Substitutions in a minibinder against a Pseudonocardia tautomerase-like protein

Target, a tautomerase-like protein from Pseudonocardia (possibly one domain of it): MGADPVMVVVRVKAPADVDPYTLEAELTRAICARPMTAELVLLPSWRRRSEGGLRRHDFVALLCAARTRSPSELTRAAEKIMGKAVRKRFGVAASAKVRPARSPEEIDAFWCSLRGTPCRL

Starting design, a 68-residue minibinder: MSEEERRRRRRRKFLHLLRVIRFLAKLIPMVARRYARGKMSADQAKKKIKELIEDIEQAIKEAKEVIQ

Structure prediction before any mutation:
Amino acid sequence: MGADPVMVVVRVKAPADVDPYTLEAELTRAICARPMTAELVLLPSWRRRSEGGLRRHDFVALLCAARTRSPSELTRAAEKIMGKAVRKRFGVAASAKVRPARSPEEIDAFWCSLRGTPCRL
Amino acid sequence: MSEEERRRRRRRKFLHLLRVIRFLAKLIPMVARRYARGKMSADQAKKKIKELIEDIEQAIKEAKEVIQ
């Protein structure tokens, strides 16, 4: 029985013409390379606008490692992997930032966003 | 929008919905562990698991509609 998955929020900046679901698939492929697995889901980005030809996309993810790792180590590893992947695929201006979810309530709000329903809080 | 573009969008949305389903399904054992550790009551855990199951069922319904 491994450690609990680490729930994180992922922010990616990528060229404005990149399809968000293509980005979701590419990030999932990159992060599921060993030694990490993830379930990564695109969040609605209806309130974000592009600047300088880049558009911000947010994801929520559950990160699991094949080996024991601290949540901060896992978060940093995911950020490095995703950042490298987006720069390689979409250019050096692209970036990824990863942080732990701030609270269980933040996660519930993401659920409401994913389903397009009012938050239950 | 071309027919090929419509098909690609539909396929991508379908795959997105499958990721949603997998994500939600992984939250159920996390709720069970929080209950087992005394972090939530049995009633809270039951309510949350019921909500997660309902959300999964809705995502499955949407996925079926996408591939009709």

The site was a hydrophobic patch on the target's strands, bordered by charged residues. The binder's first helix lay across it, with Phe23 against target Val41, Val60, Ala61 and Leu62, and basic side chains paired with target Asp4, Asp19, Glu24 and Glu39. The second helix formed salt bridges to target Asp108, Arg115 and Arg120. All structures and changes in binding described here came from computation, not experiment. Every substitution was made in the binder, and each trial was built on and compared with the current lead, initially the starting design.

Trial 1. Valine went in place of Arg19, which had paired with target Glu24, and tyrosine in place of Phe23, which had rested on the hydrophobic patch. Predicted affinity fell sharply, and the variant had no reliable placement on the target. Burying a hydroxyl among nonpolar side chains may have been costly, though the two substitutions were not separated.

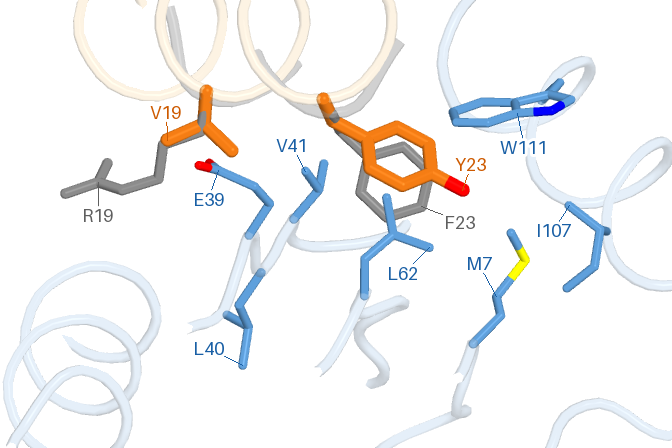
Tyrosine in place of Phe23 and valine in place of Arg19, overlaid on the earlier pose, with old side chains gray, new ones orange and target residues, including Glu39, Val41 and Leu62, blue. Here and below, any dashes link polar atoms that lie close in one sampled model; the discussion ignores those that don't recur across predictions.

Trial 2. Glutamine was put in place of both His16 and Phe23, threonine in place of Leu24 and isoleucine in place of Arg37. The originals had touched, respectively, the target's Tyr21 and Glu24, hydrophobic patch, Trp111 and Asp4. The variant ranked far worse. Its binding position was uncertain, but a polar amide was probably a poor replacement for the ring on the patch.

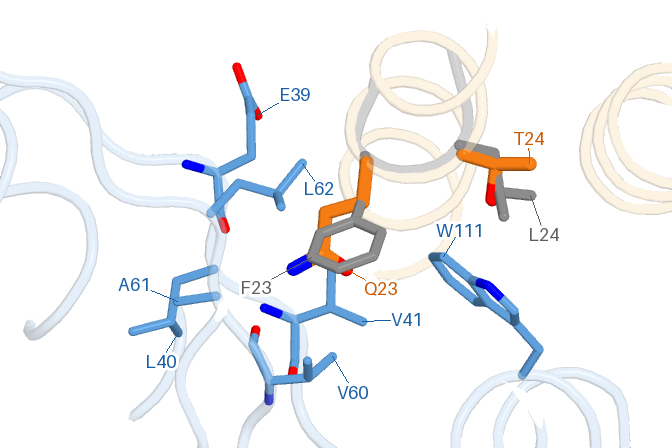
Glutamine in place of Phe23 and threonine in place of Leu24, overlaid on the earlier pose near target Val41, Leu62 and Trp111.

Trial 3. Phenylalanine in place of Arg22 and arginine in place of Glu51 altered the salt-bridge partners of target Glu39 and Arg120. Predicted affinity was essentially unchanged, and neither was kept. Phe22 still lay against target Glu39, while Arg51 only grazed target Cys112. Binder Lys13, Lys26 and Arg34 gained contacts with target Tyr21, Leu62 and Pro104, respectively, and binder Arg19 left target Ala25. The two bridges were apparently either dispensable or offset by these gains.

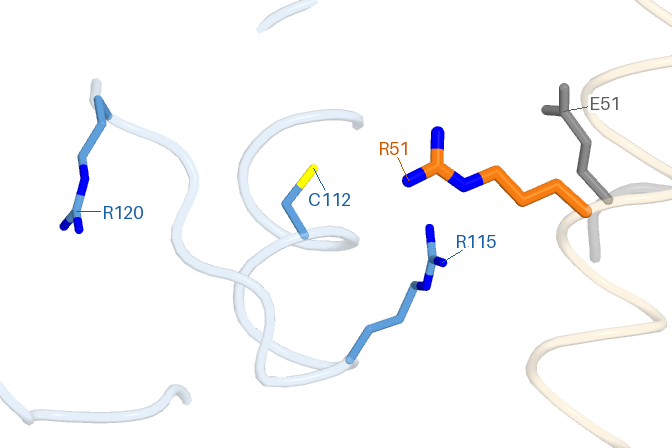
Arginine in place of Glu51, with target Cys112, Arg115 and Arg120.

Trial 4. This variant had glycine in place of Arg12, which had touched target Asp19 and Tyr21, and tyrosine in place of Arg19, which had touched target Glu24 and Ala25. The pair was predicted to destabilize the complex greatly. No dependable pose emerged. Glycine may have loosened the helix, or the bulky ring may have fitted poorly, but no contacts were available to tell.

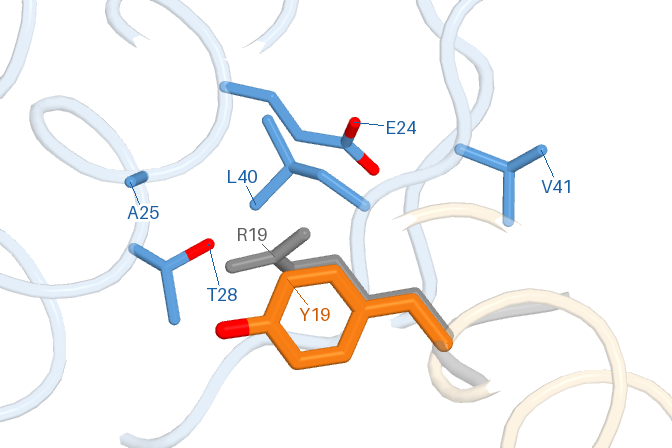
Tyrosine in place of Arg19, with target Glu24, Ala25 and Thr28.

Trial 5. The substitutions were leucine in place of Arg12, histidine in place of Arg19, tryptophan in place of Leu24 and valine in place of Arg33. The arginines had paired with target Asp19, Glu24 and Asp4, and the leucine had met target Trp111. The design ranked far worse and could not be placed with confidence. Removing so much positive charge opposite an acidic rim was one plausible cause, and crowding by the new tryptophan another.

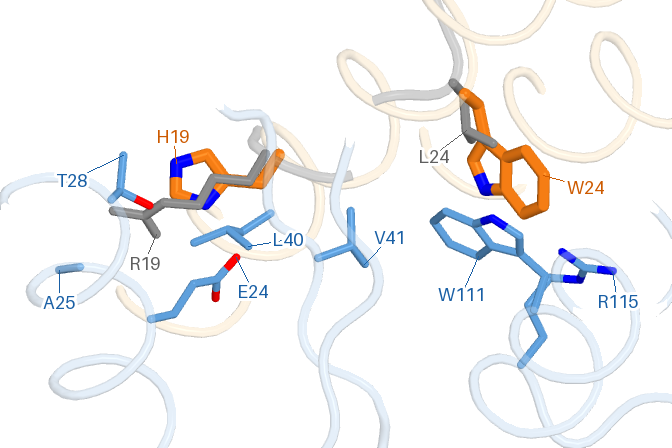
Histidine in place of Arg19 and tryptophan in place of Leu24, with target Glu24, Val41 and Trp111.

Trial 6. Valine in place of Arg12 came with glutamate in place of Lys48, at positions that had formed salt bridges to target Asp19 and Asp108. Predicted affinity fell. Val12 retained contact with target Tyr21 alone, Glu48 had no consistent partner, and binder Arg8 gained a hydrogen bond to target Thr22. Both bridges were gone, and the new carboxylate may also have been repelled by target Asp108.

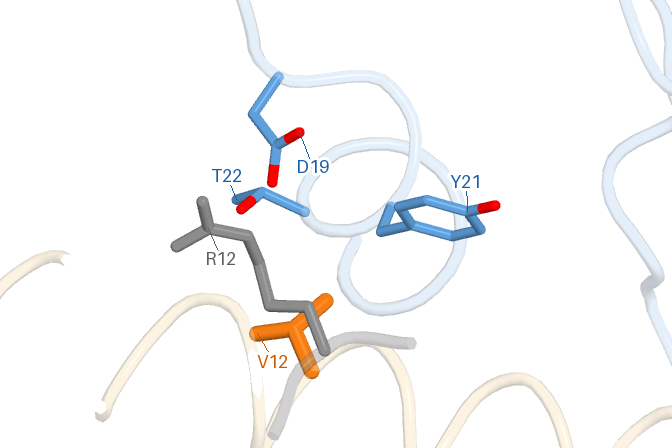
Valine in place of Arg12, with target Asp19, Tyr21 and Thr22.

Trial 7. Alanine went in place of Leu24, leucine in place of both Arg37 and Lys48, and tryptophan in place of Glu51. Their target partners had been Trp111, Asp4, Asp108 and Arg120, in that order. A large destabilization was predicted, with no trustworthy binding geometry. The combined loss of salt bridges on both helices may have been responsible.

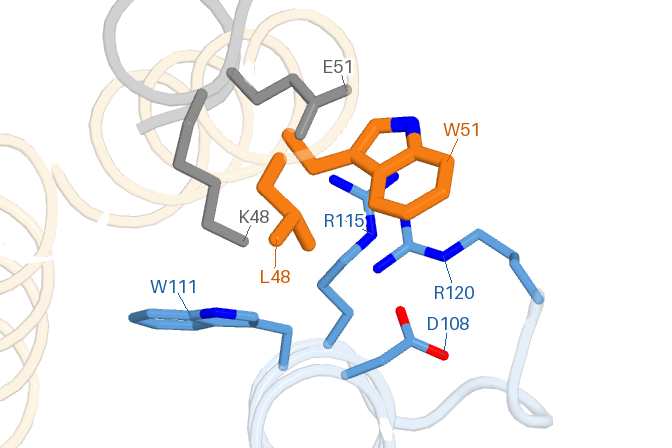
Tryptophan in place of Glu51 and leucine in place of Lys48, with target Asp108, Trp111 and Arg120.

Trial 8. Arginine was tried in place of Lys13, which had only brushed target Tyr21, along with aspartate in place of Phe23 on the hydrophobic patch. The variant ranked far worse, and its pose was unresolved. Aspartate was the likelier cause, since the other substitution was conservative and a carboxylate gives up favorable hydration when pressed against valine and leucine.

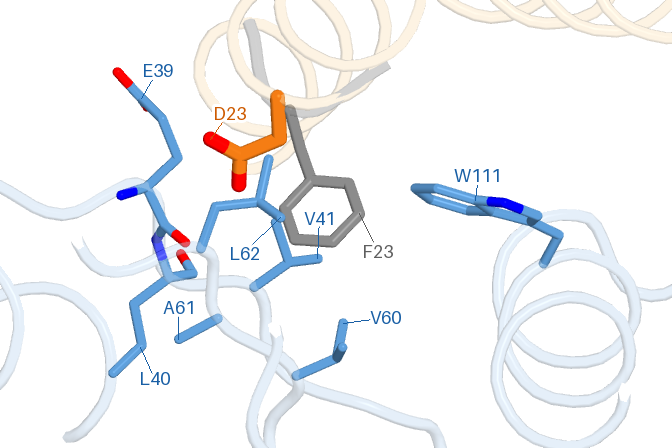
Aspartate in place of Phe23, overlaid on the earlier pose near target Val41, Val60 and Leu62.

Trial 9. This trial combined glutamate in place of Arg22, methionine in place of Phe23, arginine in place of Lys26 and glutamate in place of Asp55. The two basic residues had paired with target Glu39, the ring had covered the patch, and the aspartate had paired with target Arg115. Predicted affinity dropped steeply, leaving no credible pose. Binder Glu22 may have repelled target Glu39, and flexible methionine may have covered the patch less well than a flat ring.

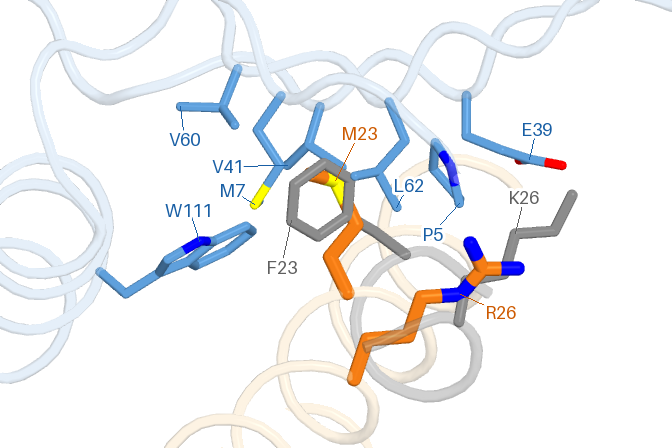
Methionine in place of Phe23 and arginine in place of Lys26, with target Glu39, Val41 and Leu62.

Trial 10. Tyrosine stood in place of His16, which had lain against target Tyr21 and hydrogen-bonded to target Glu24, and isoleucine in place of Leu27, which had touched target Leu62. Together they were predicted to destabilize the complex severely. The contacts could not be read reliably. Both substitutions preserved broad chemical character, so shape may have mattered: tyrosine is longer than histidine, and isoleucine branches closer to the backbone than leucine.

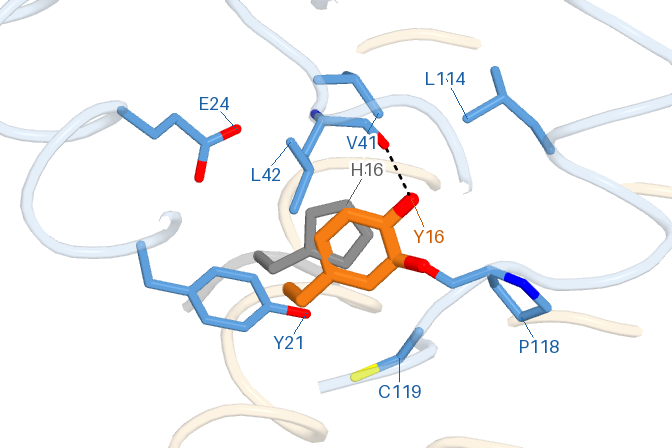
Tyrosine in place of His16, with target Tyr21, Glu24 and Leu42.

Trial 11. The binder received lysine in place of Arg19, arginine in place of Phe23, glutamine in place of Glu51 and glutamate in place of Asp55. The old residues had met the target's Glu24, hydrophobic patch, Arg120 and Arg115, respectively. It ranked far worse, without a settled position on the target. A charge on the patch was again a likely liability, this time a positive one.

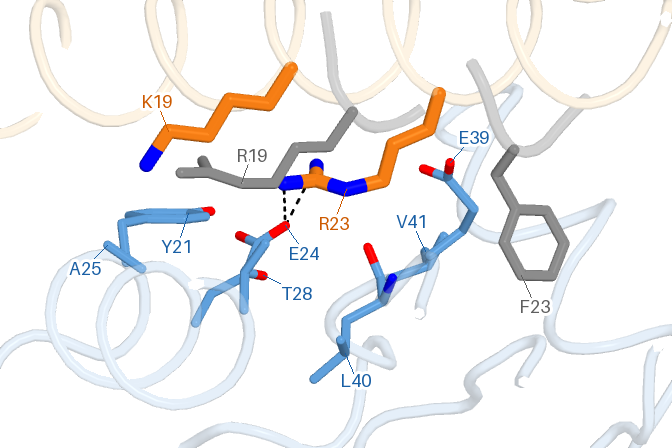
Arginine in place of Phe23 and lysine in place of Arg19, with target Glu24, Glu39 and Val41.

Trial 12. Asparagine in place of His16 and leucine in place of Arg19 changed the residues that had given target Glu24 a hydrogen bond and a salt bridge. The fall in predicted affinity was large, and the binding mode was uncertain. Leucine's side chain cannot hydrogen-bond and asparagine lacks histidine's ring, so this end of the helix may have lost both polar anchoring and packing.

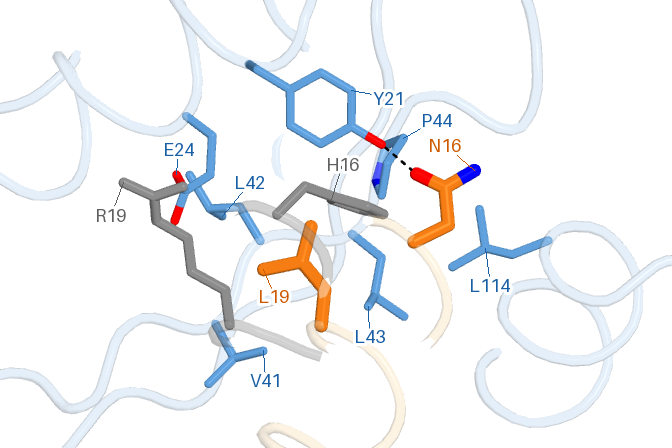
Leucine in place of Arg19 and asparagine in place of His16, with target Tyr21, Glu24 and Leu42.

Trial 13. Phenylalanine went in place of His16, serine in place of Arg19, alanine in place of Phe23 and threonine in place of Asp55. The first two positions had engaged target Glu24, the third the patch and the fourth target Arg115. This design ranked far worse and yielded no convincing pose. Alanine presumably left much of the patch uncovered, although any of the other substitutions could have contributed.

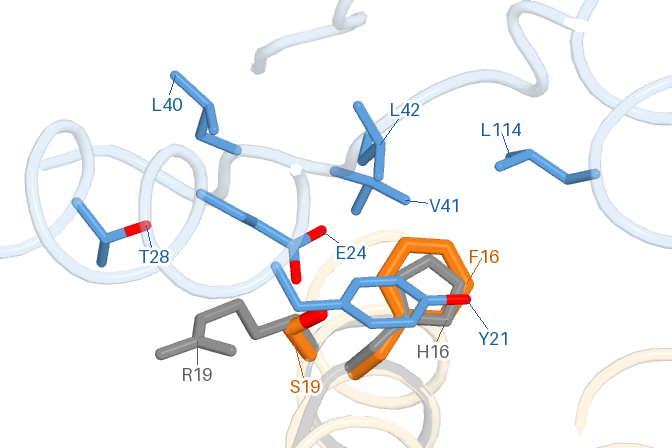
Phenylalanine in place of His16 and serine in place of Arg19, overlaid on the earlier pose near target Tyr21, Glu24 and Leu40.

Trial 14. The variant carried threonine in place of Arg19, valine in place of Leu27, isoleucine in place of Arg33 and histidine in place of Arg37. The first two had touched target Glu24 and Leu62, and the others had both paired with target Asp4. Predicted affinity fell heavily, and no placement was reliable. Three beta-branched residues may have strained the helix, while target Asp4 lost its arginine partners.

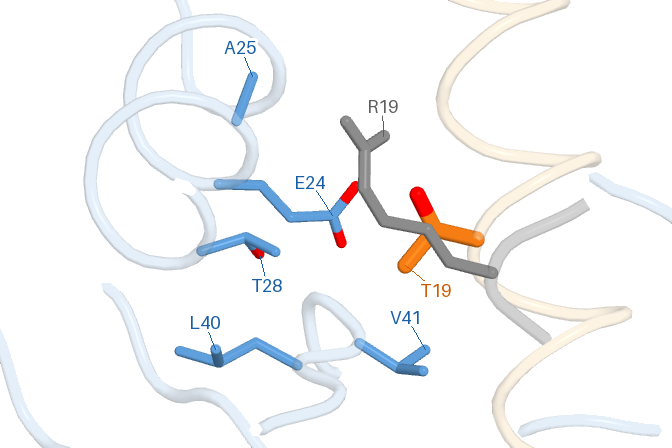
Threonine in place of Arg19, with target Glu24, Thr28 and Leu40.

Trial 15. Asparagine was put in place of both Arg19 and Asp55, the salt-bridge partners of target Glu24 and Arg115. The design ranked better and became the current lead, carrying both substitutions forward. Asn19 hydrogen-bonded to the backbone of target Leu40, Asn55 made no lasting contact, and binder Val20 now reached target Val41. Neither bridge was therefore essential in the model. The short amide may have suited the strand's backbone in a way that earlier replacements of Arg19 had not, though its effect was not isolated.

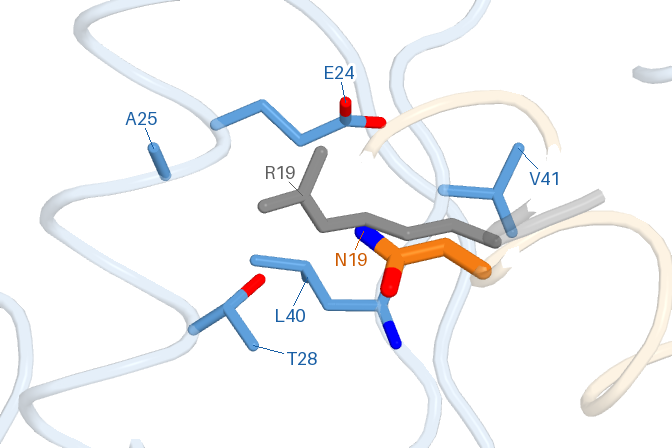
Asparagine in place of Arg19, with target Glu24, Leu40 and Val41.

Trial 16. Glycine went in place of Arg12, threonine in place of Arg22, isoleucine in place of Met30 and tyrosine in place of Leu52. In the current lead, Arg12 had touched target Tyr21 and Ala25, Arg22 target Glu39, and Met30 target Pro5 and Met7, while Leu52 had no regular partner. Predicted affinity held about level, and the set was not kept. Gly12 skimmed target Tyr21, Thr22 met target Glu39 without a salt bridge, Ile30 preserved the methionine's contacts, and Tyr52 hydrogen-bonded to target Asp108. Gains and losses may have cancelled. The tolerance of Gly12 pointed toward binder Tyr19 as the problem in trial 4, albeit in a different background.

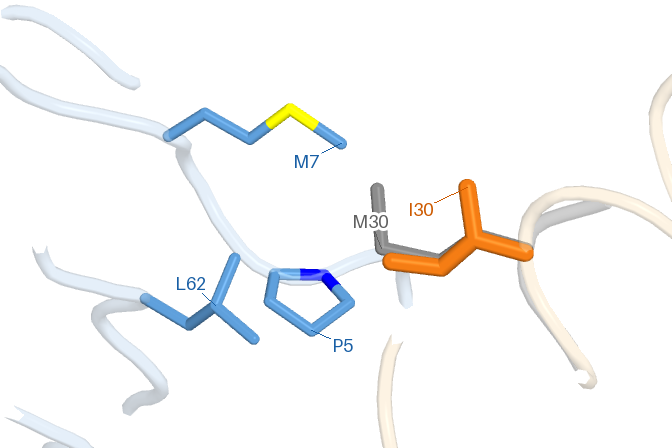
Isoleucine in place of Met30, with target Pro5, Met7 and Leu62.

Trial 17. The substitutions were histidine in place of Leu24, arginine in place of Lys47, phenylalanine in place of Glu51 and tyrosine in place of Leu52. In the current lead, Glu51 had only grazed target Arg120, and the others had no persistent contact. The set was predicted to stabilize the complex greatly, and this design became the current lead. His24 lay against target Trp111, and Phe51 against target Trp111, Cys112 and Leu121. Arg47 hydrogen-bonded to the backbone of target Arg120, and Tyr52 to target Asp108. Binder Lys48 gained a salt bridge to target Glu105 and binder Asn55 a hydrogen bond to target Arg115, while binder Val20 left target Val41. Aromatic packing around the target's tryptophan, edged by hydrogen bonds, probably created a second anchor. No single substitution could be credited, and Tyr52 had already appeared in trial 16 without a net gain.

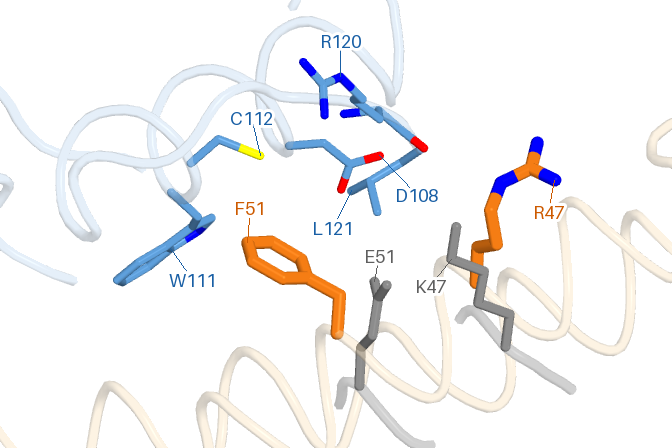
Phenylalanine in place of Glu51 and arginine in place of Lys47, with target Trp111, Cys112, Arg120 and Leu121.

Trial 18. Tyrosine was tried in place of Arg22, arginine in place of Leu27, isoleucine in place of Met30 and lysine in place of Arg34. The arginines had paired with target Glu39 and Glu105, the leucine had touched target Leu62, and the methionine target Asp4, Pro5 and Met7. The variant ranked far worse and was dropped. The binder shifted: Tyr22 reached target Met1, Asp4 and Pro5, Arg27 engaged target Pro104, Ile107 and Asp108, and Ile30 and Lys34 had no steady partners. Binder His16 left target Tyr21 and Glu24 for Glu39. The charge at position 27 may have favored polar partners over the patch, drawing the helix out of position.

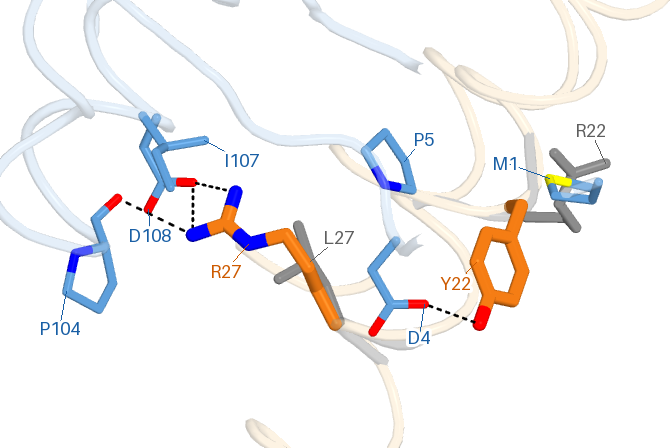
Tyrosine in place of Arg22 and arginine in place of Leu27, with the old binder overlaid on the new pose near target Asp4, Pro104 and Asp108.

The best design came from trial 17 and ranked far better than the start, with a confidently predicted interface. It carried Asn19, His24, Arg47, Phe51, Tyr52 and Asn55.

Final design: MSEEERRRRRRRKFLHLLNVIRFHAKLIPMVARRYARGKMSADQAKRKIKFYIENIEQAIKEAKEVIQ

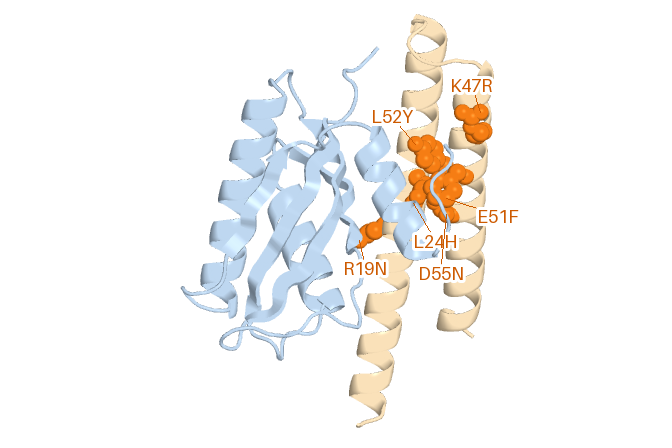
The whole final complex, with the target pale blue, the binder pale orange and side chains that differ from the start as orange spheres.

The predictions favored a nonpolar center, with binder Phe23 on target Val41, Val60, Ala61, Leu62, Ile107 and Trp111, and binder Leu27 beside it on target Leu62. They also favored binder His16 against target Tyr21 and Glu24. Every variant that changed one of these three ranked far worse, although none was changed alone. At binder position 19, asparagine bonded to the backbone of target Leu40 was the only replacement found in an improved design.

Around target Trp111, the predictions favored a group of binder residues: rings at 24 and 51 for packing, Tyr52 for a hydrogen bond to target Asp108, and Arg47 for one to the backbone of target Arg120. On the rim, basic side chains at binder positions 22, 26, 33, 34, 37 and 48 matched target Glu39, Asp4, Glu105 and Asp108, while positions 12, 22 and 30 tolerated some variation. The predictions disfavored designs with small, polar or charged residues on the hydrophobic patch, beta-branched residues at binder position 27, an acid at 48, or several basic rim residues removed at once.